User: How does a nanobody grip a site where exposed phenylalanines and prolines, which need shelter from water, sit beside lysines and other polar groups, which need water or a partner? The target is the inducible T-cell costimulator.

Target sequence: TGEIQGSANYEMFIFHNGGVQILCKYPDIVQQFKMQLLKGGQILCDLTKTKGSGNTVSIKSLKFCHSQLSNNSVSFFLYNLDHSHANYYFCNLSIFDPPPFKVTLTGGYLHIYESQLAAQGTENLYFQ

Starting nanobody: EVQLVESGGGLVQAGGSLRLSCVASGIVYLSPFMAWYRQPPGNERDWVATINNDETYYADSVKGRFTVSRDNAKNTLYLQMNSLEPEDTATYYCWDGRVKIWGQGTLVTVSS

The two are predicted to dock like this:
Amino acid sequence: TGEIQGSANYEMFIFHNGGVQILCKYPDIVQQFKMQLLKGGQILCDLTKTKGSGNTVSIKSLKFCHSQLSNNSVSFFLYNLDHSHANYYFCNLSIFDPPPFKVTLTGGYLHIYESQLAAQGTENLYFQ
Amino acid sequence: EVQLVESGGGLVQAGGSLRLSCVASGIVYLSPFMAWYRQPPGNERDWVATINNDETYYADSVKGRFTVSRDNAKNTLYLQMNSLEPEDTATYYCWDGRVKIWGQGTLVTVSS
């Protein structure tokens, strides 16, 4: 059984020119896992980290999914913001290693304000 | 009392197959969140496979060779192990993520 955690006071959403970064944290000790980004109950994106023999590491995600793995988080990036992006988003973390297997869910509501929409009118190379 | 009992382990030659079973007792329904782990001699317990509702996930070292499945009518989780290698030698443990218990394990020895 997975745990459900609220993140009402957490910085899950980080606005940049042209988009928003959705930050899904995982504990430092986690070695093998799947992180899924859910919007309104539907899977938008994911990232799966597994390990093979020796020091090999495999990173996989859905095609056209924009994600980035960091030391203790997975970031998912949304571009071309509009009002339809305002919704609940959840980080569904499945931990395979270290044992035992467990699932946790954290989430928050993404508010889209006119100031964020106005700011994205300037295109930057790092969002293209 | 809820218990998990693994069976089906044994000695097998490399390239062979085994099917492990994990029978759950003391519950009405098999957990939707179950996993197989293995502990090679002298090593830590390693992840093998996970079943989460209808989704299955596998460690890279077993992908394509092992299949996790369940039979809800028999309250049994299975691990079908094909193309076994000596590196698969370990005690295999069943984990139930709902009641958060381990089985006692079943030993698999793969000879070269």

Expert: It has to cover the rings without stranding the charges. The starting binder gathers Y37, W95 and W102 around the target loop P99, P100 and F101, and sets W47, T50 and Y57 against F96 on a target strand. Numbering is sequential along each chain and follows no antibody scheme. All structures and binding outcomes here are computational estimates, and none has been measured.

User: Call the best design so far the reference, and make each mutant from it. What does R98→W do?

Expert: Binder R98, in CDR3, has no consistent contact with the target. The mutant is predicted to bind much more weakly than the starting reference. It has no reliable placement on the target, so the contacts cannot explain the loss.

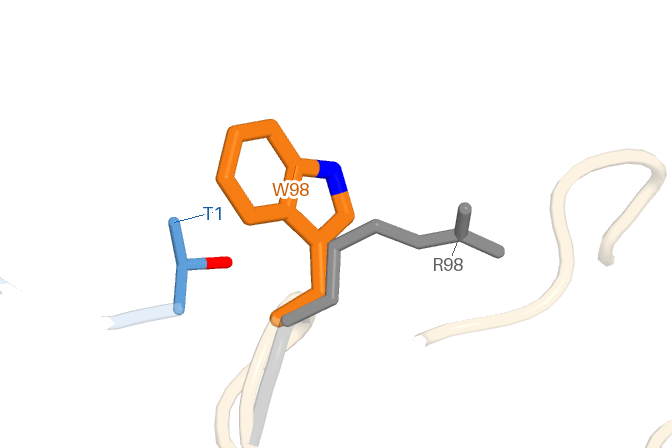
R98→W overlaid on the reference pose near target T1, with the old side chain gray, the new one orange and the target blue. Only one of the repeated predictions is pictured each time, with dashes for its possible hydrogen bonds; the text counts only contacts that most of the models share.

User: What about W95→F, also in CDR3?

Expert: Binder W95 rests against target P100 and F101 and hydrogen-bonds to the F101 backbone. Predicted affinity decreases sharply, and no convincing complex emerges. Phenylalanine is smaller and lacks the indole NH, so it probably gives up both loop coverage and the hydrogen bond.

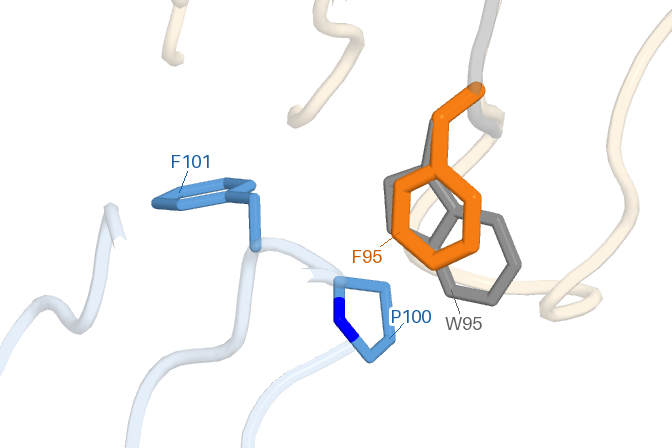
W95→F overlaid on the reference pose, with target P100 and F101.

User: And a charge reversal, E55→R?

Expert: E55, in the binder's CDR2, only grazes target Q36. The mutation is predicted to be very harmful, leaving the binder's position uncertain. A positive charge may be unwelcome near the target's lysines, though so faint an original contact is little evidence for that.

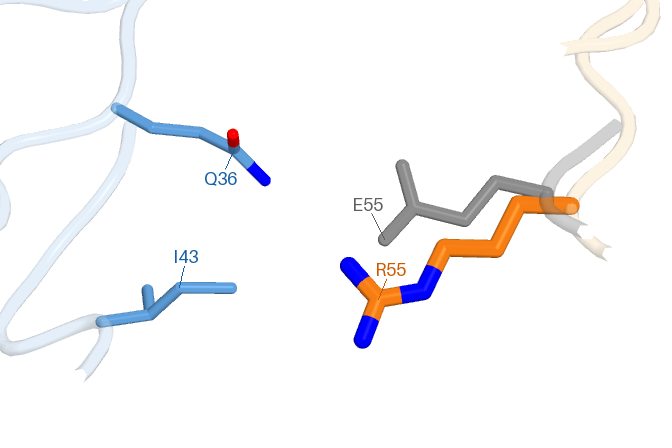
E55→R superimposed on the reference pose, with target Q36 and I43.

User: How does the binder's T50→R fare?

Expert: This CDR2 threonine lies against target F96 and F101. With arginine, the binder is predicted to bind far more weakly. No dependable arrangement is found, but a long, charged side chain seems a poor match for a spot between aromatic rings.

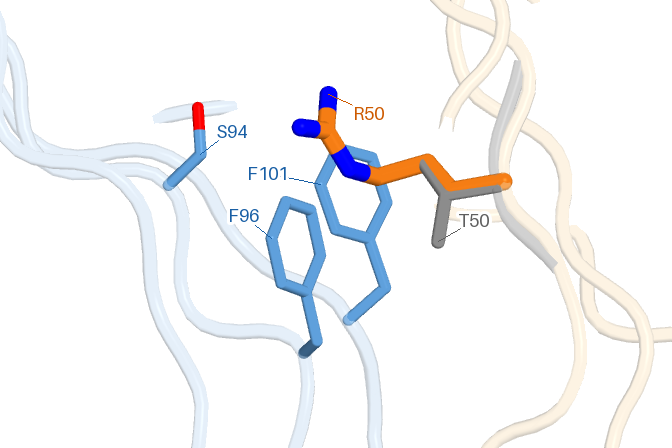
Binder T50→R overlaid on the reference pose, with target S94, F96 and F101.

User: What if that side chain is removed, with T50→G?

Expert: That deletes the group touching target F96 and F101. Predicted affinity decreases greatly, and the binding geometry is unresolved. Glycine may leave a hollow beside the rings or loosen the binder's own backbone.

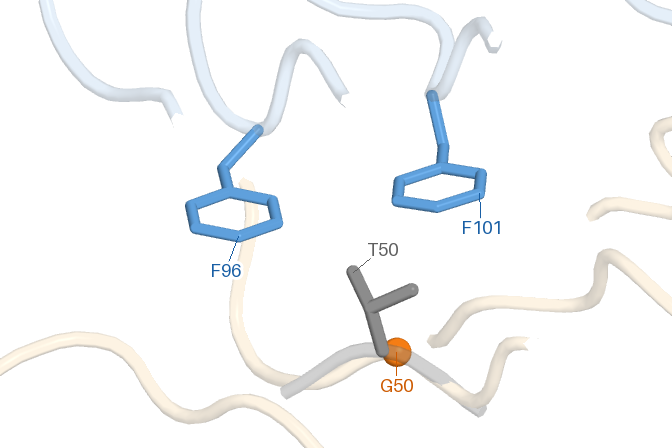
Binder T50→G beside target F96 and F101.

User: What happens with Y57→R?

Expert: Binder Y57, in CDR2, leans on target K34 and F96. Arginine here is predicted to be strongly harmful. The mutant finds no settled position, plausibly because it removes an aromatic partner for F96 and brings a positive charge toward K34.

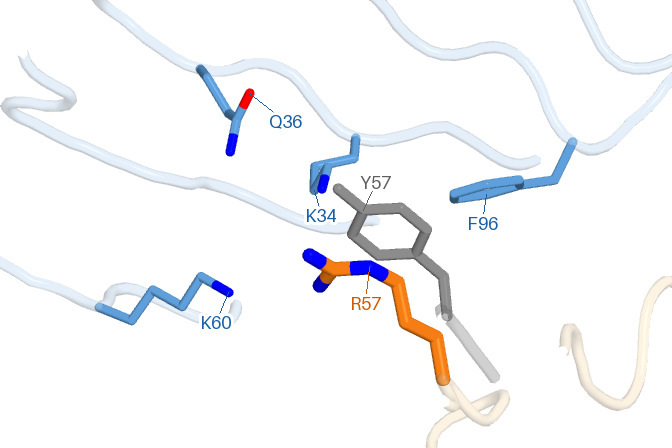
Y57→R with target K34, Q36, K60 and F96.

User: Back at binder position 50, what about T50→I?

Expert: Isoleucine keeps the branching of the threonine that meets target F96 and F101, but is larger and nonpolar. This mutant is predicted to bind much more weakly, with no trustworthy complex to inspect. Hydrophobicity alone is apparently not enough, and threonine's size or hydroxyl may matter.

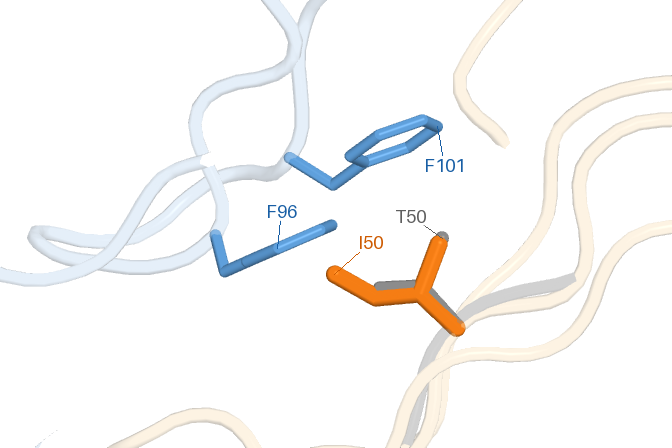
Binder T50→I laid over the reference pose, with target F96 and F101.

User: What does Y57→F do?

Expert: It keeps the binder ring that contacts target K34 and F96 and removes only the hydroxyl. Predicted affinity decreases steeply against this reference, and the mutant cannot be placed with confidence. The tyrosine shows no hydrogen bond to the target here, so its contacts do not account for so large a drop.

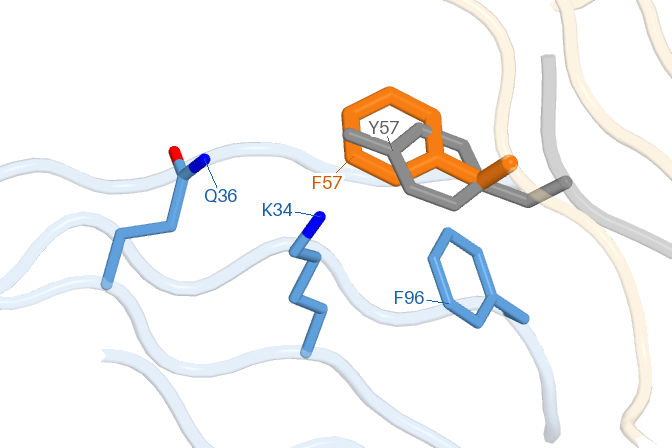
Y57→F with target K34, Q36 and F96.

User: And Y57→L?

Expert: Leucine replaces the same ring, next to target K34 and F96, with a branched aliphatic group. It is predicted to be very harmful and yields no clear binding mode. A shorter, nonplanar side chain may fit that surface poorly. The starting design is still the reference.

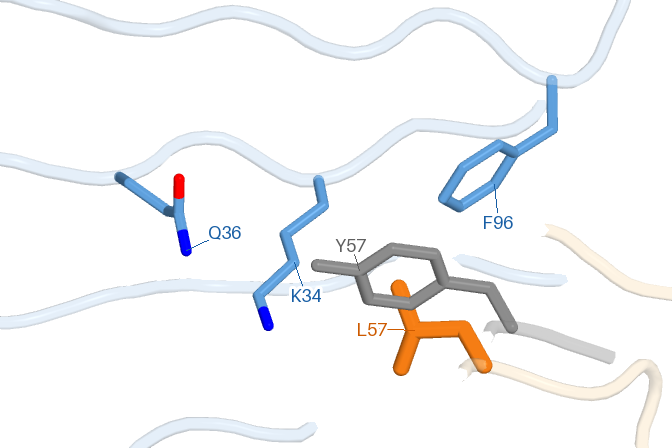
Y57→L with target K34, Q36 and F96.

User: In CDR1, what comes of F33→Y?

Expert: Binder F33 contacts target T1 and F101. The mutant is predicted to bind more tightly and becomes the reference. Y33 still meets T1 but no longer rests on F101, and it shows no new hydrogen bond to the target. The hydroxyl might suit a partly exposed position, but the contacts leave the gain unexplained.

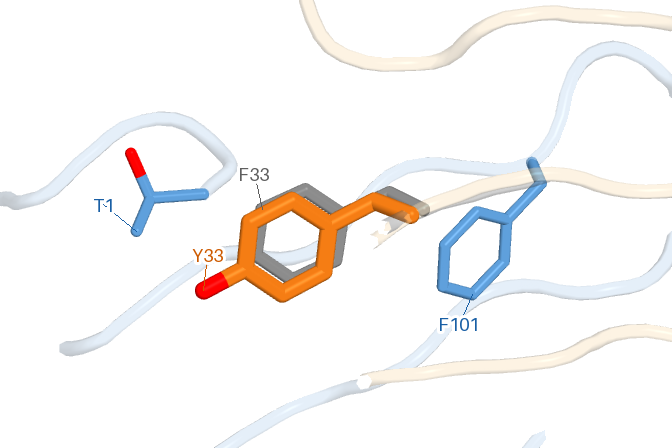
F33→Y with target T1 and F101.

User: With Y33 in place, what does N52→D do?

Expert: In this reference, N52 of the binder's CDR2 only brushes target S94, F101 and V103. Predicted affinity increases, and the mutation is carried forward. D52 forms a salt bridge with target K34, the likely source of the gain, since aspartate supplies a complementary charge with almost no change in size. Elsewhere, binder Y33 and A35 settle against target F101, and binder W47 against target T50.

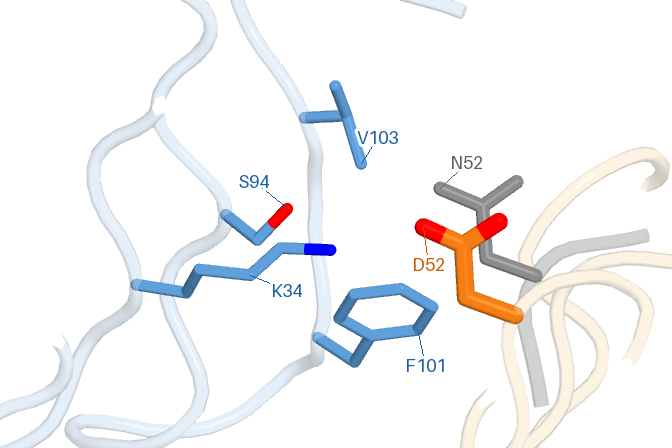
N52→D with target K34, S94, F101 and V103.

User: How does Y57→F behave in this background?

Expert: Binder Y57 now hydrogen-bonds to target K34 as well as lying against K34 and F96. This time the mutation is predicted to be harmless, though no improvement, so the reference keeps tyrosine. F57 retains the packing and loses the hydrogen bond. Perhaps the hydroxyl is dispensable once D52 holds the lysine, although Y33 also distinguishes the two backgrounds. The same mutation can have very different predicted costs in different designs.

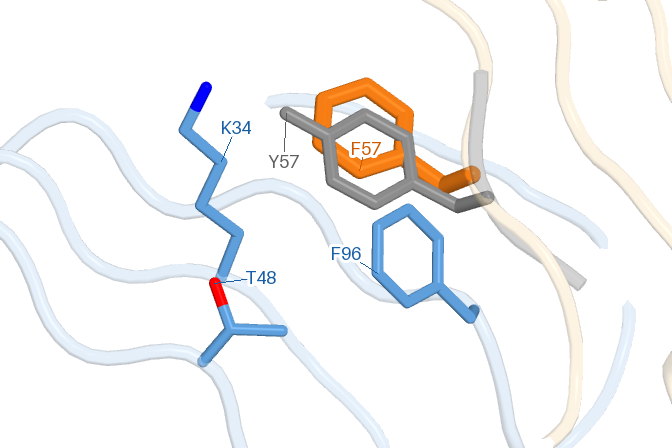
Y57→F with target K34, T48 and F96.

User: What about an aromatic ring at binder position 50, T50→F?

Expert: The threonine still sits against target F96 and F101. The mutant is predicted to bind far more weakly, and its orientation on the target is undetermined. The ring is probably too bulky. Taken with arginine, glycine and isoleucine, this suggests a space closely matched to threonine.

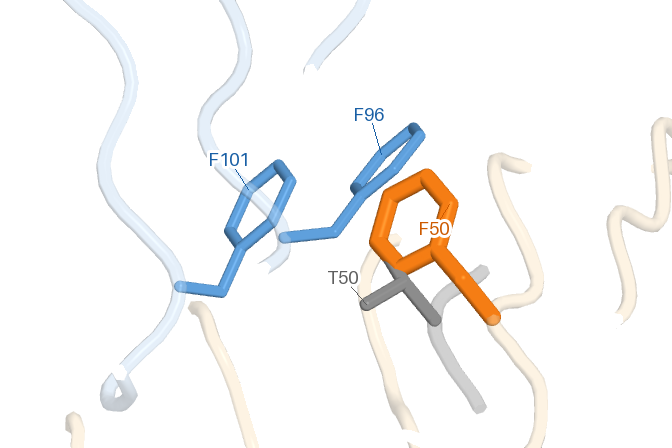
Binder T50→F with target F96 and F101.

User: What is the effect of P32→R?

Expert: P32, in the binder's CDR1, makes no lasting target contact. The mutation is predicted to be helpful, and R32 joins Y33 and D52 in the reference. The arginine makes no lasting contact either, but neighboring Y33 gains packing with target V103, while binder A35 eases away from target F101. The benefit is probably indirect, with the removal of proline's backbone constraint letting CDR1 shift.

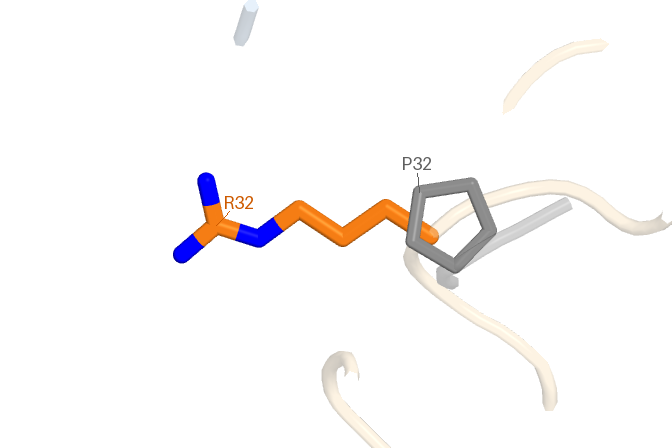
P32→R, with no target residue near enough to draw.

User: And V28→T, in the same loop?

Expert: Binder V28 has no regular partner on the target. Predicted affinity is essentially unchanged, so the reference keeps valine. Threonine does not engage the target either, and a similarly shaped side chain outside the interface presumably disturbs little.

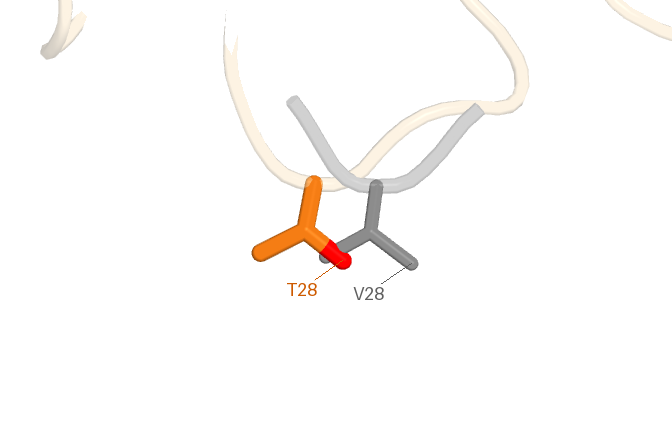
V28→T, with no target residue within drawing range.

User: What does K100→R do in CDR3?

Expert: Binder K100 makes only glancing contact with target E3. The mutant is predicted to bind about as tightly as the reference, and lysine stays. R100 skims target T1 instead. Keeping a long, positive side chain may be all this peripheral position needs.

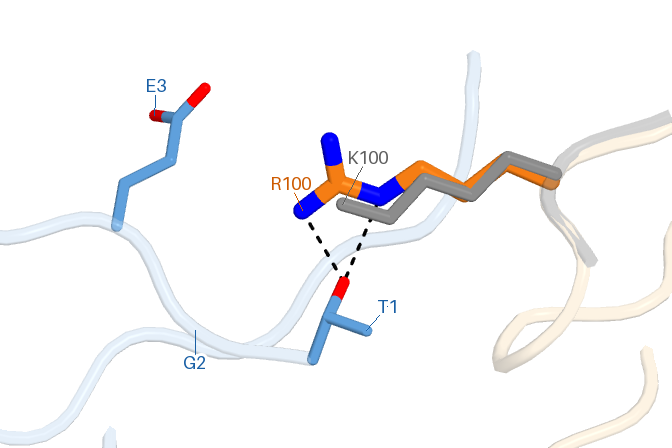
K100→R with target T1, G2 and E3.

User: How about A35→M?

Expert: A35, in the binder's CDR1, just reaches target F101. Methionine is predicted to be very harmful. It does pack against F101, but binder Y37 loses its packing with target P100 and F101, and binder T50 loses F101 too. The longer side chain seems to win its contact by displacing more valuable ones.

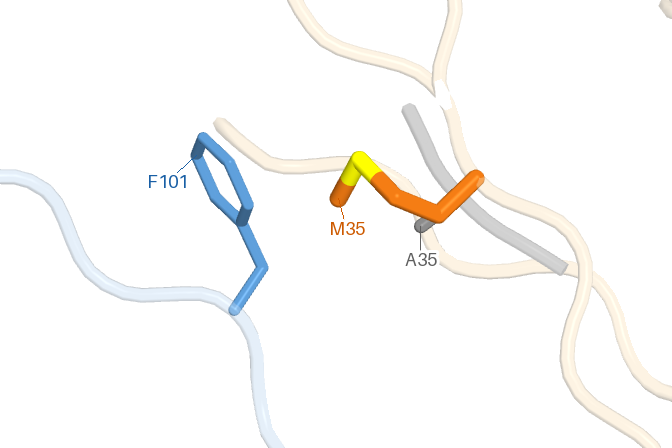
A35→M with target F101.

User: What happens with K100→T?

Expert: This removes the binder lysine that lightly touches target E3. Predicted affinity decreases sharply. T100 has no stable target contact, binder Y37 comes away from target P100 and F101, and binder D60 stops packing against target T50. Since arginine is tolerated, length or positive charge may help orient the binder, though the link to these other losses is uncertain.

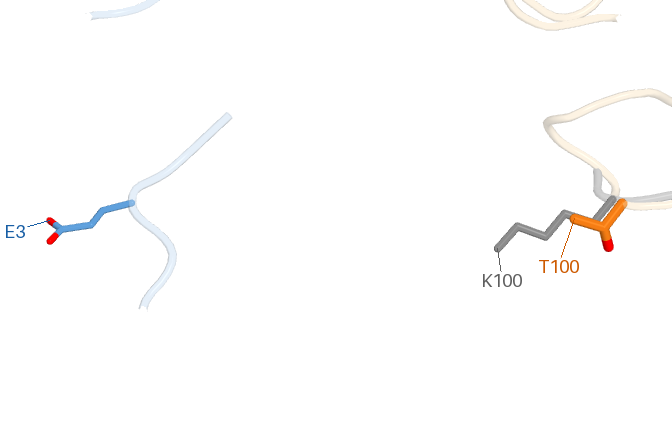
K100→T with target E3.

User: And Y33→L?

Expert: Binder Y33 lies against target F101 and V103 in the reference. With leucine, the binder is predicted to bind much more weakly and has no well-defined position. Both phenylalanine and tyrosine support a modelled complex, so a flat aromatic ring probably matters here.

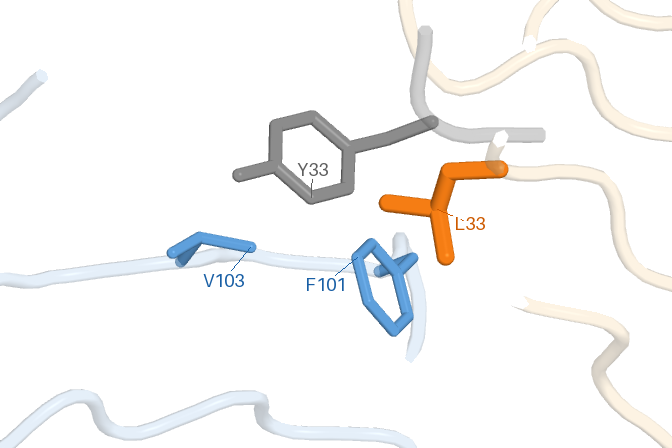
Y33→L with target F101 and V103.

User: Which design is best overall?

Expert: The one carrying P32→R, F33→Y and N52→D. It is predicted to bind much more tightly than the start, with moderate confidence in its modelled interface.

Final nanobody: EVQLVESGGGLVQAGGSLRLSCVASGIVYLSRYMAWYRQPPGNERDWVATIDNDETYYADSVKGRFTVSRDNAKNTLYLQMNSLEPEDTATYYCWDGRVKIWGQGTLVTVSS

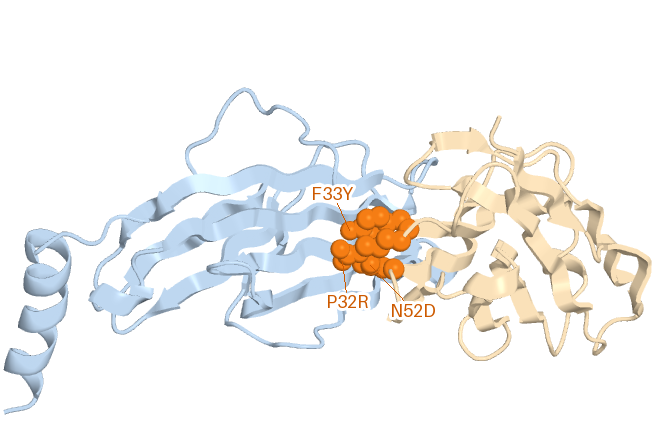
The final complex, with the target pale blue, the binder pale orange and the side chains changed by P32→R, F33→Y and N52→D as orange spheres.

User: So what does this target want from a binder?

Expert: The predictions favor aromatic cover for target F96 and the P99, P100 and F101 loop. Binder Y37 and W95 combine packing there with hydrogen bonds to the target backbone, W102 covers the prolines, W47 and Y57 meet F96, and Y33 spans target F101 and V103. Among these large rings, the small binder residues T50 and A35 are preferred over every replacement tried.

At the polar edge, they favor an aspartate at binder position 52 to pair with target K34, supported by Y57. Binder D60 hydrogen-bonds to target T50, S58 and the G52 backbone, although its role, like those of Y37, W47 and W102, rests on modelled contacts alone. Farther out on the binder, arginine is favored over proline at position 32, and a long, positive side chain at position 100.

They argue against resizing binder T50, crowding target F101 from position 35, shrinking W95, or trading the rings at positions 33 and 57 for leucine. They also disfavor arginine at binder positions 50, 55 and 57 and tryptophan at 98, where having little target contact does not make a residue free to change.